The target is a DUF4279 domain-containing protein from Pseudomonadota, or possibly one domain of it: MESYIELSVISSILCSDEIVNFLGMPADKNWNTGDKIENTIMVEKESGWLIKSKKIKNVELDIQINSIINRIKGIEYKFKEISTLNETDVQLSAVIYYEEEPPLFFKKEIITWLSEIGASVDIDLYAI

The starting binder is an antibody Fv, numbered sequentially along each chain: VH: EVQLLESGGGLVQPGGSLRLSCAASGFTISDYEMNWVRQAPGKGLEWVSSISSRRGRTYYADSVKGRFTISRDNSKNTLYLQMNSLRAEDTAVYYCAGQRGRGGMSVWGQGTTVTVSS VL: DIQMTQSPSSLSASVGDRVTITCRSSQRISKLLNWYQQKPGKAPKLLIFVASTLRSGVPSRFRGSGSETDFTLTISGLQPEDSATYYCQQSYKNPSTFGGGTKVEIK

The predicted pose of the binder on its target:
């Protein structure tokens, strides 16, 4: 099993620089509405701000989530606030590559943290 | 041609229900934040409810929360407002309106009139 | 909720005049403030979005300005067809809120 975690802020009303200024934190990756999506003829329909954990083999999902928790420690309230803006979403994405179906379990502490930052969860599963 | 067409308004007694529809043509409603905005006779515009473009999150004015439900059917390109427990103060012209990104509410319907009277 | 305070509530002016309508938000809303024109019996019409961007087809005599909490709609060279009620609206945070409106009448 190989996995990584992304925390993203996606907005139709803010550009990426506005998201950075709001959070007070630079992104690992950002984009704006209308930017070309690499290797496609499509363009981004929303602006985005994203940080991610390292892609690591045989590491539990909790450890990957905790690395993101640590990166935003002290500014969780800013994520909660930005999640209340019009057309703006905070999302935690878990990207998982597996051979056998992995257990998907979120501890109460993780659920509480997700609520504190106003985040939804998205899980991408890829059989290998 | 971009158009929005409301329907379903009418006269109803207090406590009654109505379902408003807003049919969209010339654009895809799931690309837009869709809104219901009402205007009581002789009054200003009041935002009532919205549904977000991508994730379909719903929002309501305090005055209608718990009584009104916004929804959409993307296969029919149609927005709905289910209005329950209607009160006299809900009497208004109801508009649907669409906003894309930062662009403001650029598309409006003609409105449908709801009258709540005993 | 973000309150939008619009002033004046009404004004009367002559053709050719410069009129100014103000809109103040109770919280900072960046530049996500829109202006609408509504004539009696008609749906509102978007004039300006993102505080200062004119919608295609809107006459250049309309101008929007401001950011954060203080916004202005200016009509330079008022025309008879500008007789209408004007609304500001913030689209920054739900619930989206409108100002109380400004009725513009031609003397």

The site spans several target loops and adjoining helices and strands. Its acidic residues meet arginines of the binder: Glu46 pairs with VH Arg54, Asp89 with VH Arg55 and Arg57, and Glu18 with VH Arg102. Target Ile13 lies against VH Arg102 and VL Leu32, while the stretch from Thr84 to Glu87 meets VL CDR3, VH Glu33 and VH Ser53. All structures and outcomes here come from computational prediction and may not reflect real binding. Each trial mutates the best design so far, the incumbent, and is judged against it.

Trial 1 combines threonine in place of VH Ser52, lysine in place of VH Arg102 and tyrosine in place of VL Leu32. Predicted affinity falls sharply. Ser52 only grazes target Glu87, but the other two residues rest on Ile13, and Arg102 also pairs with Glu18. The variant cannot be placed reliably, and no single mutation can be blamed.

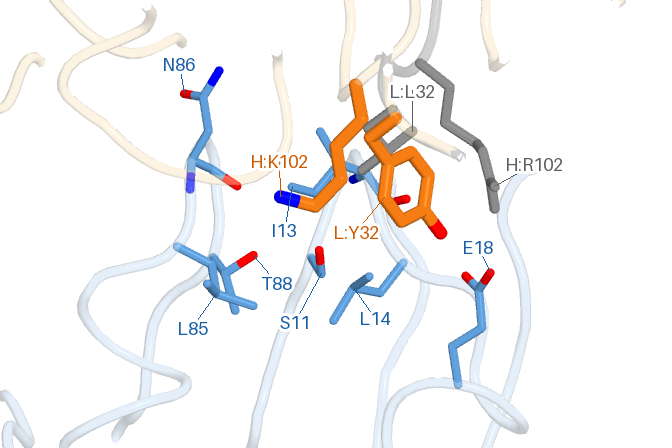
Lysine in place of VH Arg102 and tyrosine in place of VL Leu32, overlaid on the earlier pose near target Ile13 and Glu18, with old side chains gray, new ones orange and the target blue. The close-ups each come from a single predicted structure, whose polar contacts are dashed; the description keeps to bonds found in a majority of the models.

Trial 2 puts glutamine in place of VH Arg55, which seems inconsequential for modelled binding. Glutamine still touches target Asp89 but forms no salt bridge, perhaps tolerably because VH Arg57 already supplies one. Target Asn86 also exchanges VH Glu33 for VL Asn94 as a hydrogen-bonding partner. The incumbent stays.

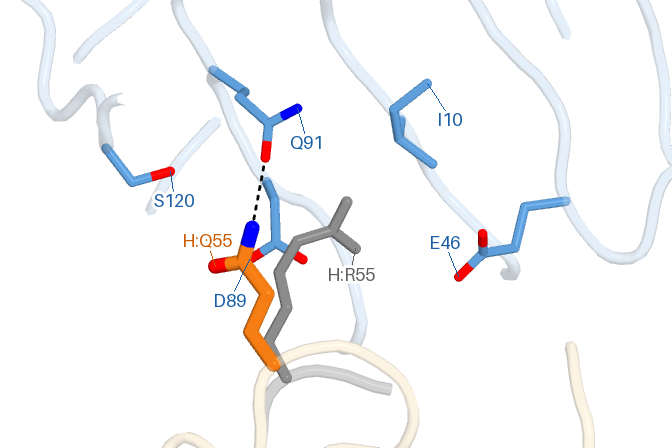
Glutamine in place of VH Arg55, near target Asp89 and Gln91.

In trial 3, histidine in place of VL Tyr92 is predicted to be strongly detrimental. Tyrosine lies against target Leu85 and bonds to Asn86 backbone to backbone, whereas the variant has no dependable binding geometry. Histidine could make the same backbone bond, so its smaller, more polar ring is the likelier problem.

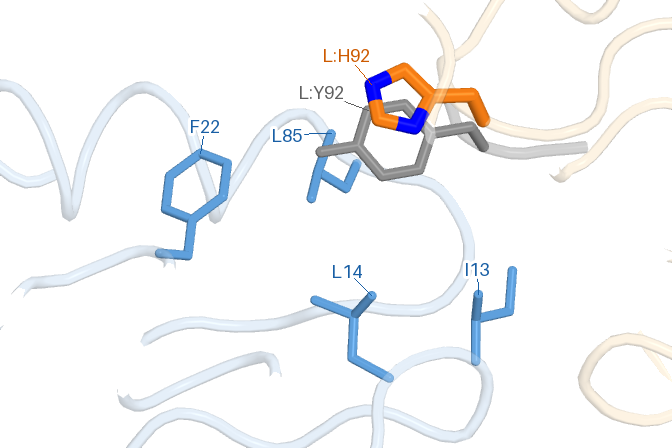
Histidine in place of VL Tyr92, near target Leu14, Phe22 and Leu85.

Trial 4 introduces phenylalanine in place of VL Ser30 and asparagine in place of VL Lys93. Predicted affinity rises. Where serine barely reaches target Glu18, the ring covers Leu14, Glu18, Asn21 and Phe22. Asparagine keeps the contact with Leu85 but loses Thr84. Elsewhere, VL Arg28 bonds to target Asn21, VL Tyr92 reaches Leu14, and VH Arg54 pairs with Asp89. Burial of the ring is a plausible cause, though not isolated, and both mutations enter the incumbent.

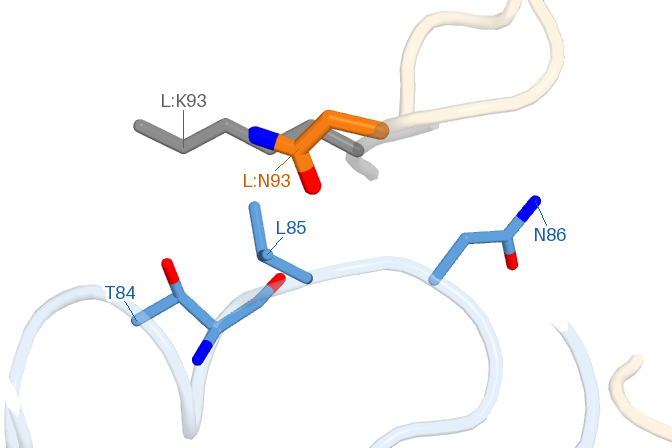
Asparagine in place of VL Lys93, beside target Thr84, Leu85 and Asn86.

In trial 5, tyrosine in place of VH Arg102 appears highly unfavorable to modelled binding. Arginine lies on target Ile13, bonds to its backbone and pairs with Glu18. Tyrosine cannot form that salt bridge, and no credible complex emerges.

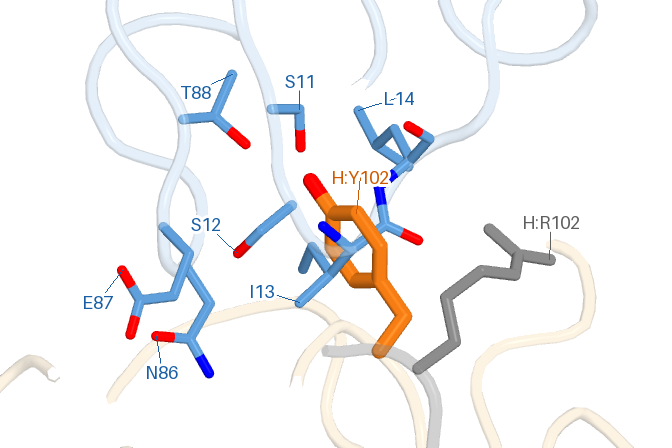
Tyrosine in place of VH Arg102, overlaid on the earlier pose near target Ser12, Ile13 and Leu14.

Trial 6 pairs asparagine in place of VH Gly101 with methionine in place of VL Leu32, and is predicted to harm binding severely. Asparagine presses on target Ser12, which glycine only brushes, and methionine retains Ile13, while VL Phe30 loses Leu14. These small changes explain little, although VH CDR3 may need glycine's conformational freedom.

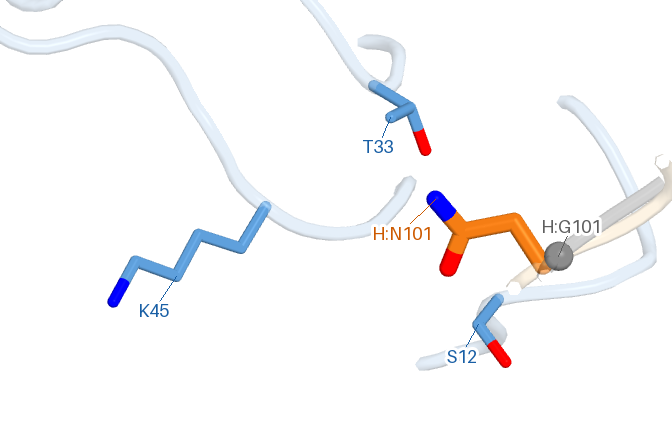
Asparagine in place of VH Gly101, near target Ser12.

Trial 7 brings alanine in place of VH Glu33, phenylalanine in place of VL Leu32 and glutamine in place of VL Asn94. Predicted affinity drops steeply. Alanine removes a negative charge near target Glu87, but Glu33 and Asn94 both hydrogen-bond to Asn86, and Leu32 contacts Ile13. With the variant's placement uncertain, lost bonds cannot be distinguished from crowding by the ring.

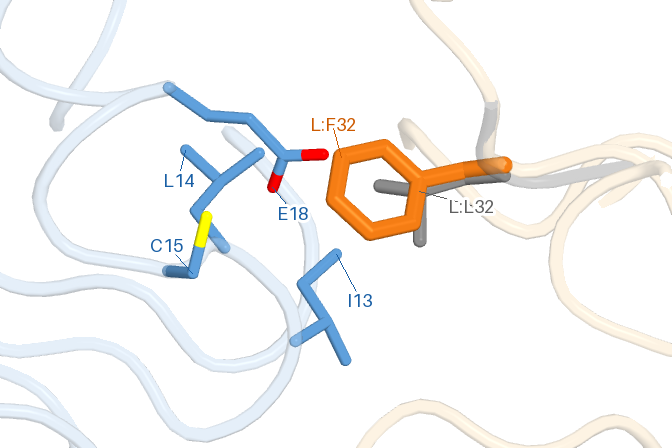
Phenylalanine in place of VL Leu32, overlaid on the earlier pose near target Ile13 and Leu14.

Trial 8 sets asparagine in place of VH Arg54, leucine in place of VL Phe30 and isoleucine in place of VL Asn93. The combination seems unfavorable to modelled binding. Asparagine trades salt bridges with target Glu46 and Asp89 for a hydrogen bond to Glu46, and leucine retains only Glu18 of the ring's partners. VL Arg28 and Tyr92 lose Asn21 and Leu14, respectively. Isoleucine's added contact with Thr84 apparently does not compensate.

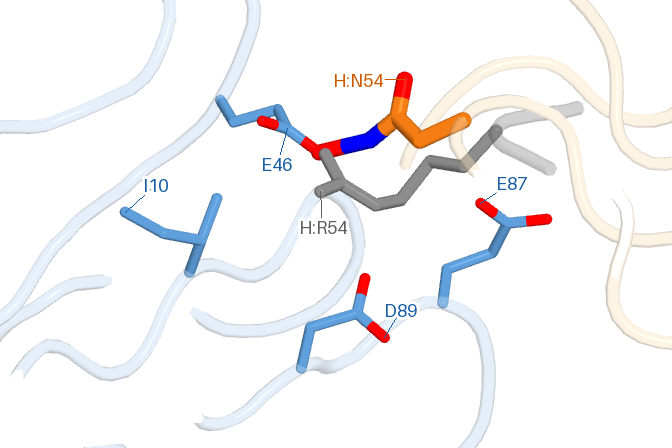
Asparagine in place of VH Arg54, near target Glu46 and Asp89.

In trial 9, phenylalanine in place of VH Arg102 is predicted to be very damaging, and again no trustworthy complex results. The ring can neither pair with target Glu18 nor bond to the Ile13 backbone, suggesting that packing alone is insufficient here.

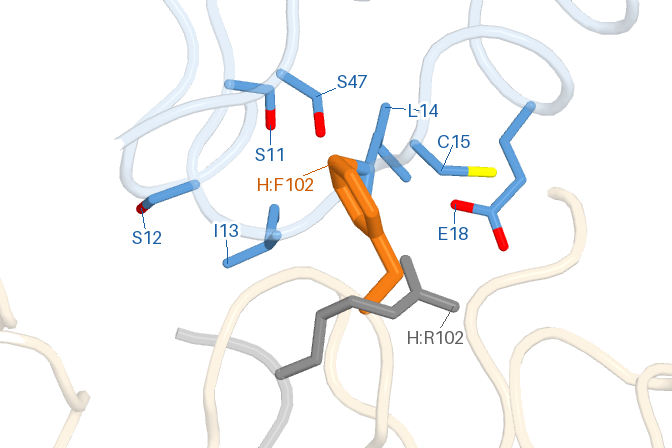
Phenylalanine in place of VH Arg102, near target Ile13 and Glu18.

Trial 10 combines lysine in place of VH Arg55, isoleucine in place of VL Leu32 and lysine in place of VL Asn93, restoring the original residue there. Predicted affinity goes up, for reasons the contacts leave unclear. Lys55 gives up the salt bridge to target Asp89, Ile32 and Lys93 keep their predecessors' contacts with Ile13 and Leu85, and VL Phe30 loses Leu14. All three mutations are carried forward.

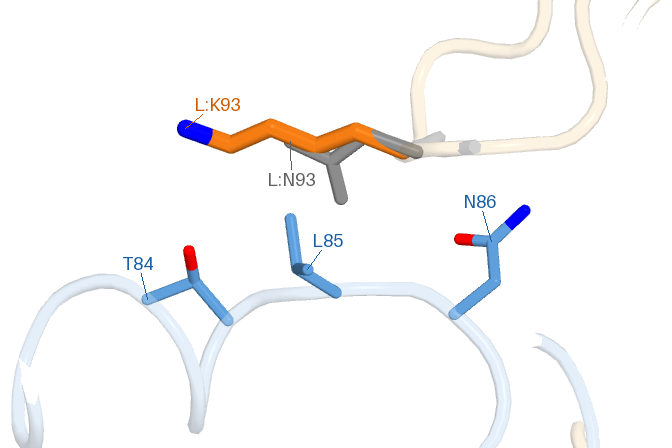
Lysine in place of VL Asn93, beside target Thr84, Leu85 and Asn86.

In trial 11, asparagine in place of VH Arg54 with lysine in place of VH Arg57 seems to make little difference to modelled binding. The salt bridge to target Glu46 disappears, while Lys57 preserves the one to Asp89. Arg54 thus looks dispensable, hinting that the loss in trial 8 arose in VL. The incumbent is retained.

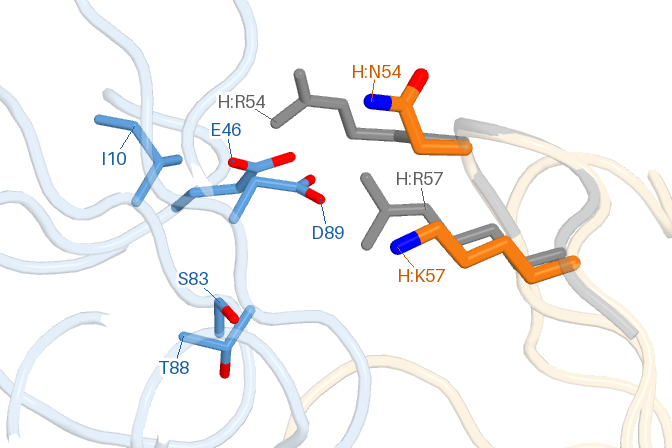
Asparagine in place of VH Arg54 and lysine in place of VH Arg57, near target Glu46 and Asp89.

Trial 12 introduces threonine in place of VH Ser53, glutamate in place of VL Phe30 and aspartate in place of VL Lys31. These are predicted to weaken binding greatly. Threonine keeps serine's hydrogen bonds to target Glu87, but neither acidic residue holds a stable contact. The binder shifts, and VL loses contacts with Ile13, Leu14 and Asn21. Removing the ring and placing negative charge near Glu18 probably both contribute.

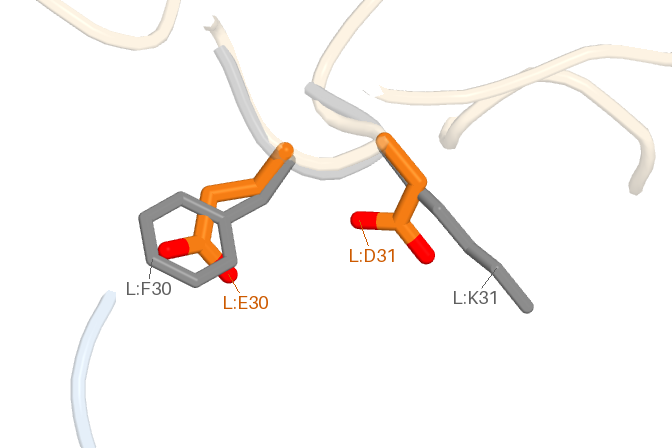
Glutamate in place of VL Phe30 and aspartate in place of VL Lys31, with the old binder overlaid on the new pose.

Trial 13 puts proline in place of VL Asn94, and predicted affinity increases. Asparagine hydrogen-bonds to target Asn86, whereas proline packs against it and VH Glu33 regains its bond to that residue. Proline may also stiffen VL CDR3 in a suitable shape. It joins the incumbent.

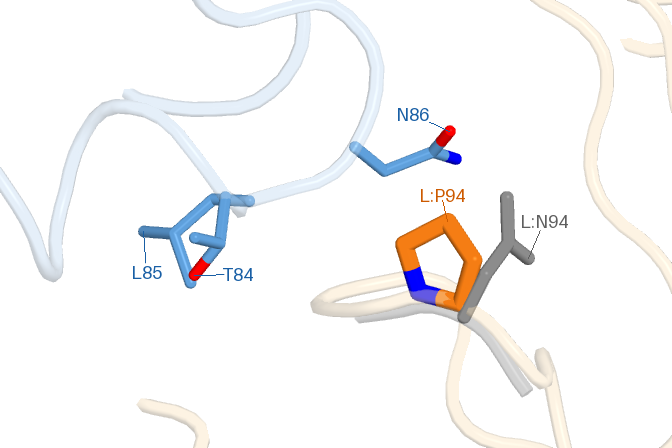
Proline in place of VL Asn94, beside target Leu85 and Asn86.

In trial 14, lysine in place of VH Arg54 with tyrosine in place of VH Arg102 appears strongly unfavorable to modelled binding. Lysine keeps a positive charge for target Glu46 and Asp89, but tyrosine removes the arginine that engages Ile13 and Glu18. The variant has no convincing placement, and trial 5 suggests that the tyrosine suffices to explain this.

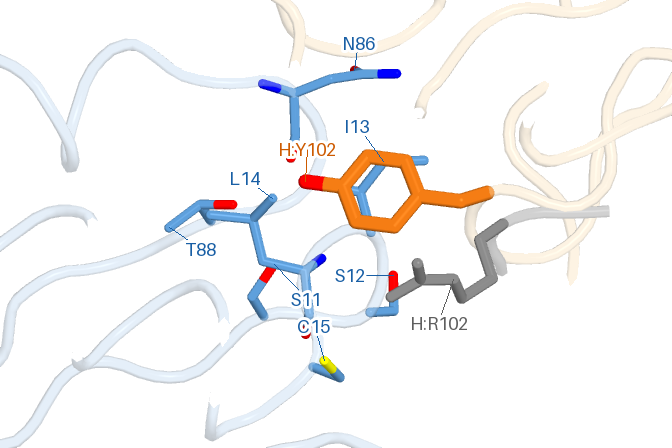
Tyrosine in place of VH Arg102, overlaid on the earlier pose near target Ser12, Ile13 and Leu14.

The best design comes from trial 13 and differs from the start by VH Lys55 and VL Phe30, Ile32 and Pro94. It is predicted to bind far better, through a confidently modelled interface: VH: EVQLLESGGGLVQPGGSLRLSCAASGFTISDYEMNWVRQAPGKGLEWVSSISSRKGRTYYADSVKGRFTISRDNSKNTLYLQMNSLRAEDTAVYYCAGQRGRGGMSVWGQGTTVTVSS VL: DIQMTQSPSSLSASVGDRVTITCRSSQRIFKILNWYQQKPGKAPKLLIFVASTLRSGVPSRFRGSGSETDFTLTISGLQPEDSATYYCQQSYKPPSTFGGGTKVEIK

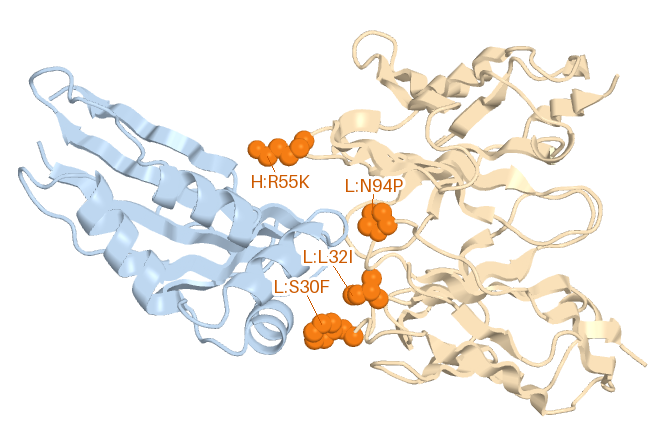
The final complex, with the target pale blue, the binder pale orange and the changed side chains as orange spheres.

For this target, the predictions favor arginine at VH 102, spanning Ile13 and Glu18, and tyrosine at VL 92, against Leu14 and Leu85. They favor proline at VL 94 beside Asn86, which bonds to VH Glu33 and the VL CDR3 backbone. Evidence from combined mutations also supports phenylalanine at VL 30 over the helix bearing Glu18, Asn21 and Phe22, isoleucine or leucine at VL 32, and glycine at VH 101. VH CDR2 is more permissive, tolerating the loss of an individual salt bridge while position 57 stays basic opposite Asp89. The predictions argue against aromatic residues at VH 102, histidine at VL 92 and, less certainly, rings at VL 32 or acidic residues at VL 30 and 31.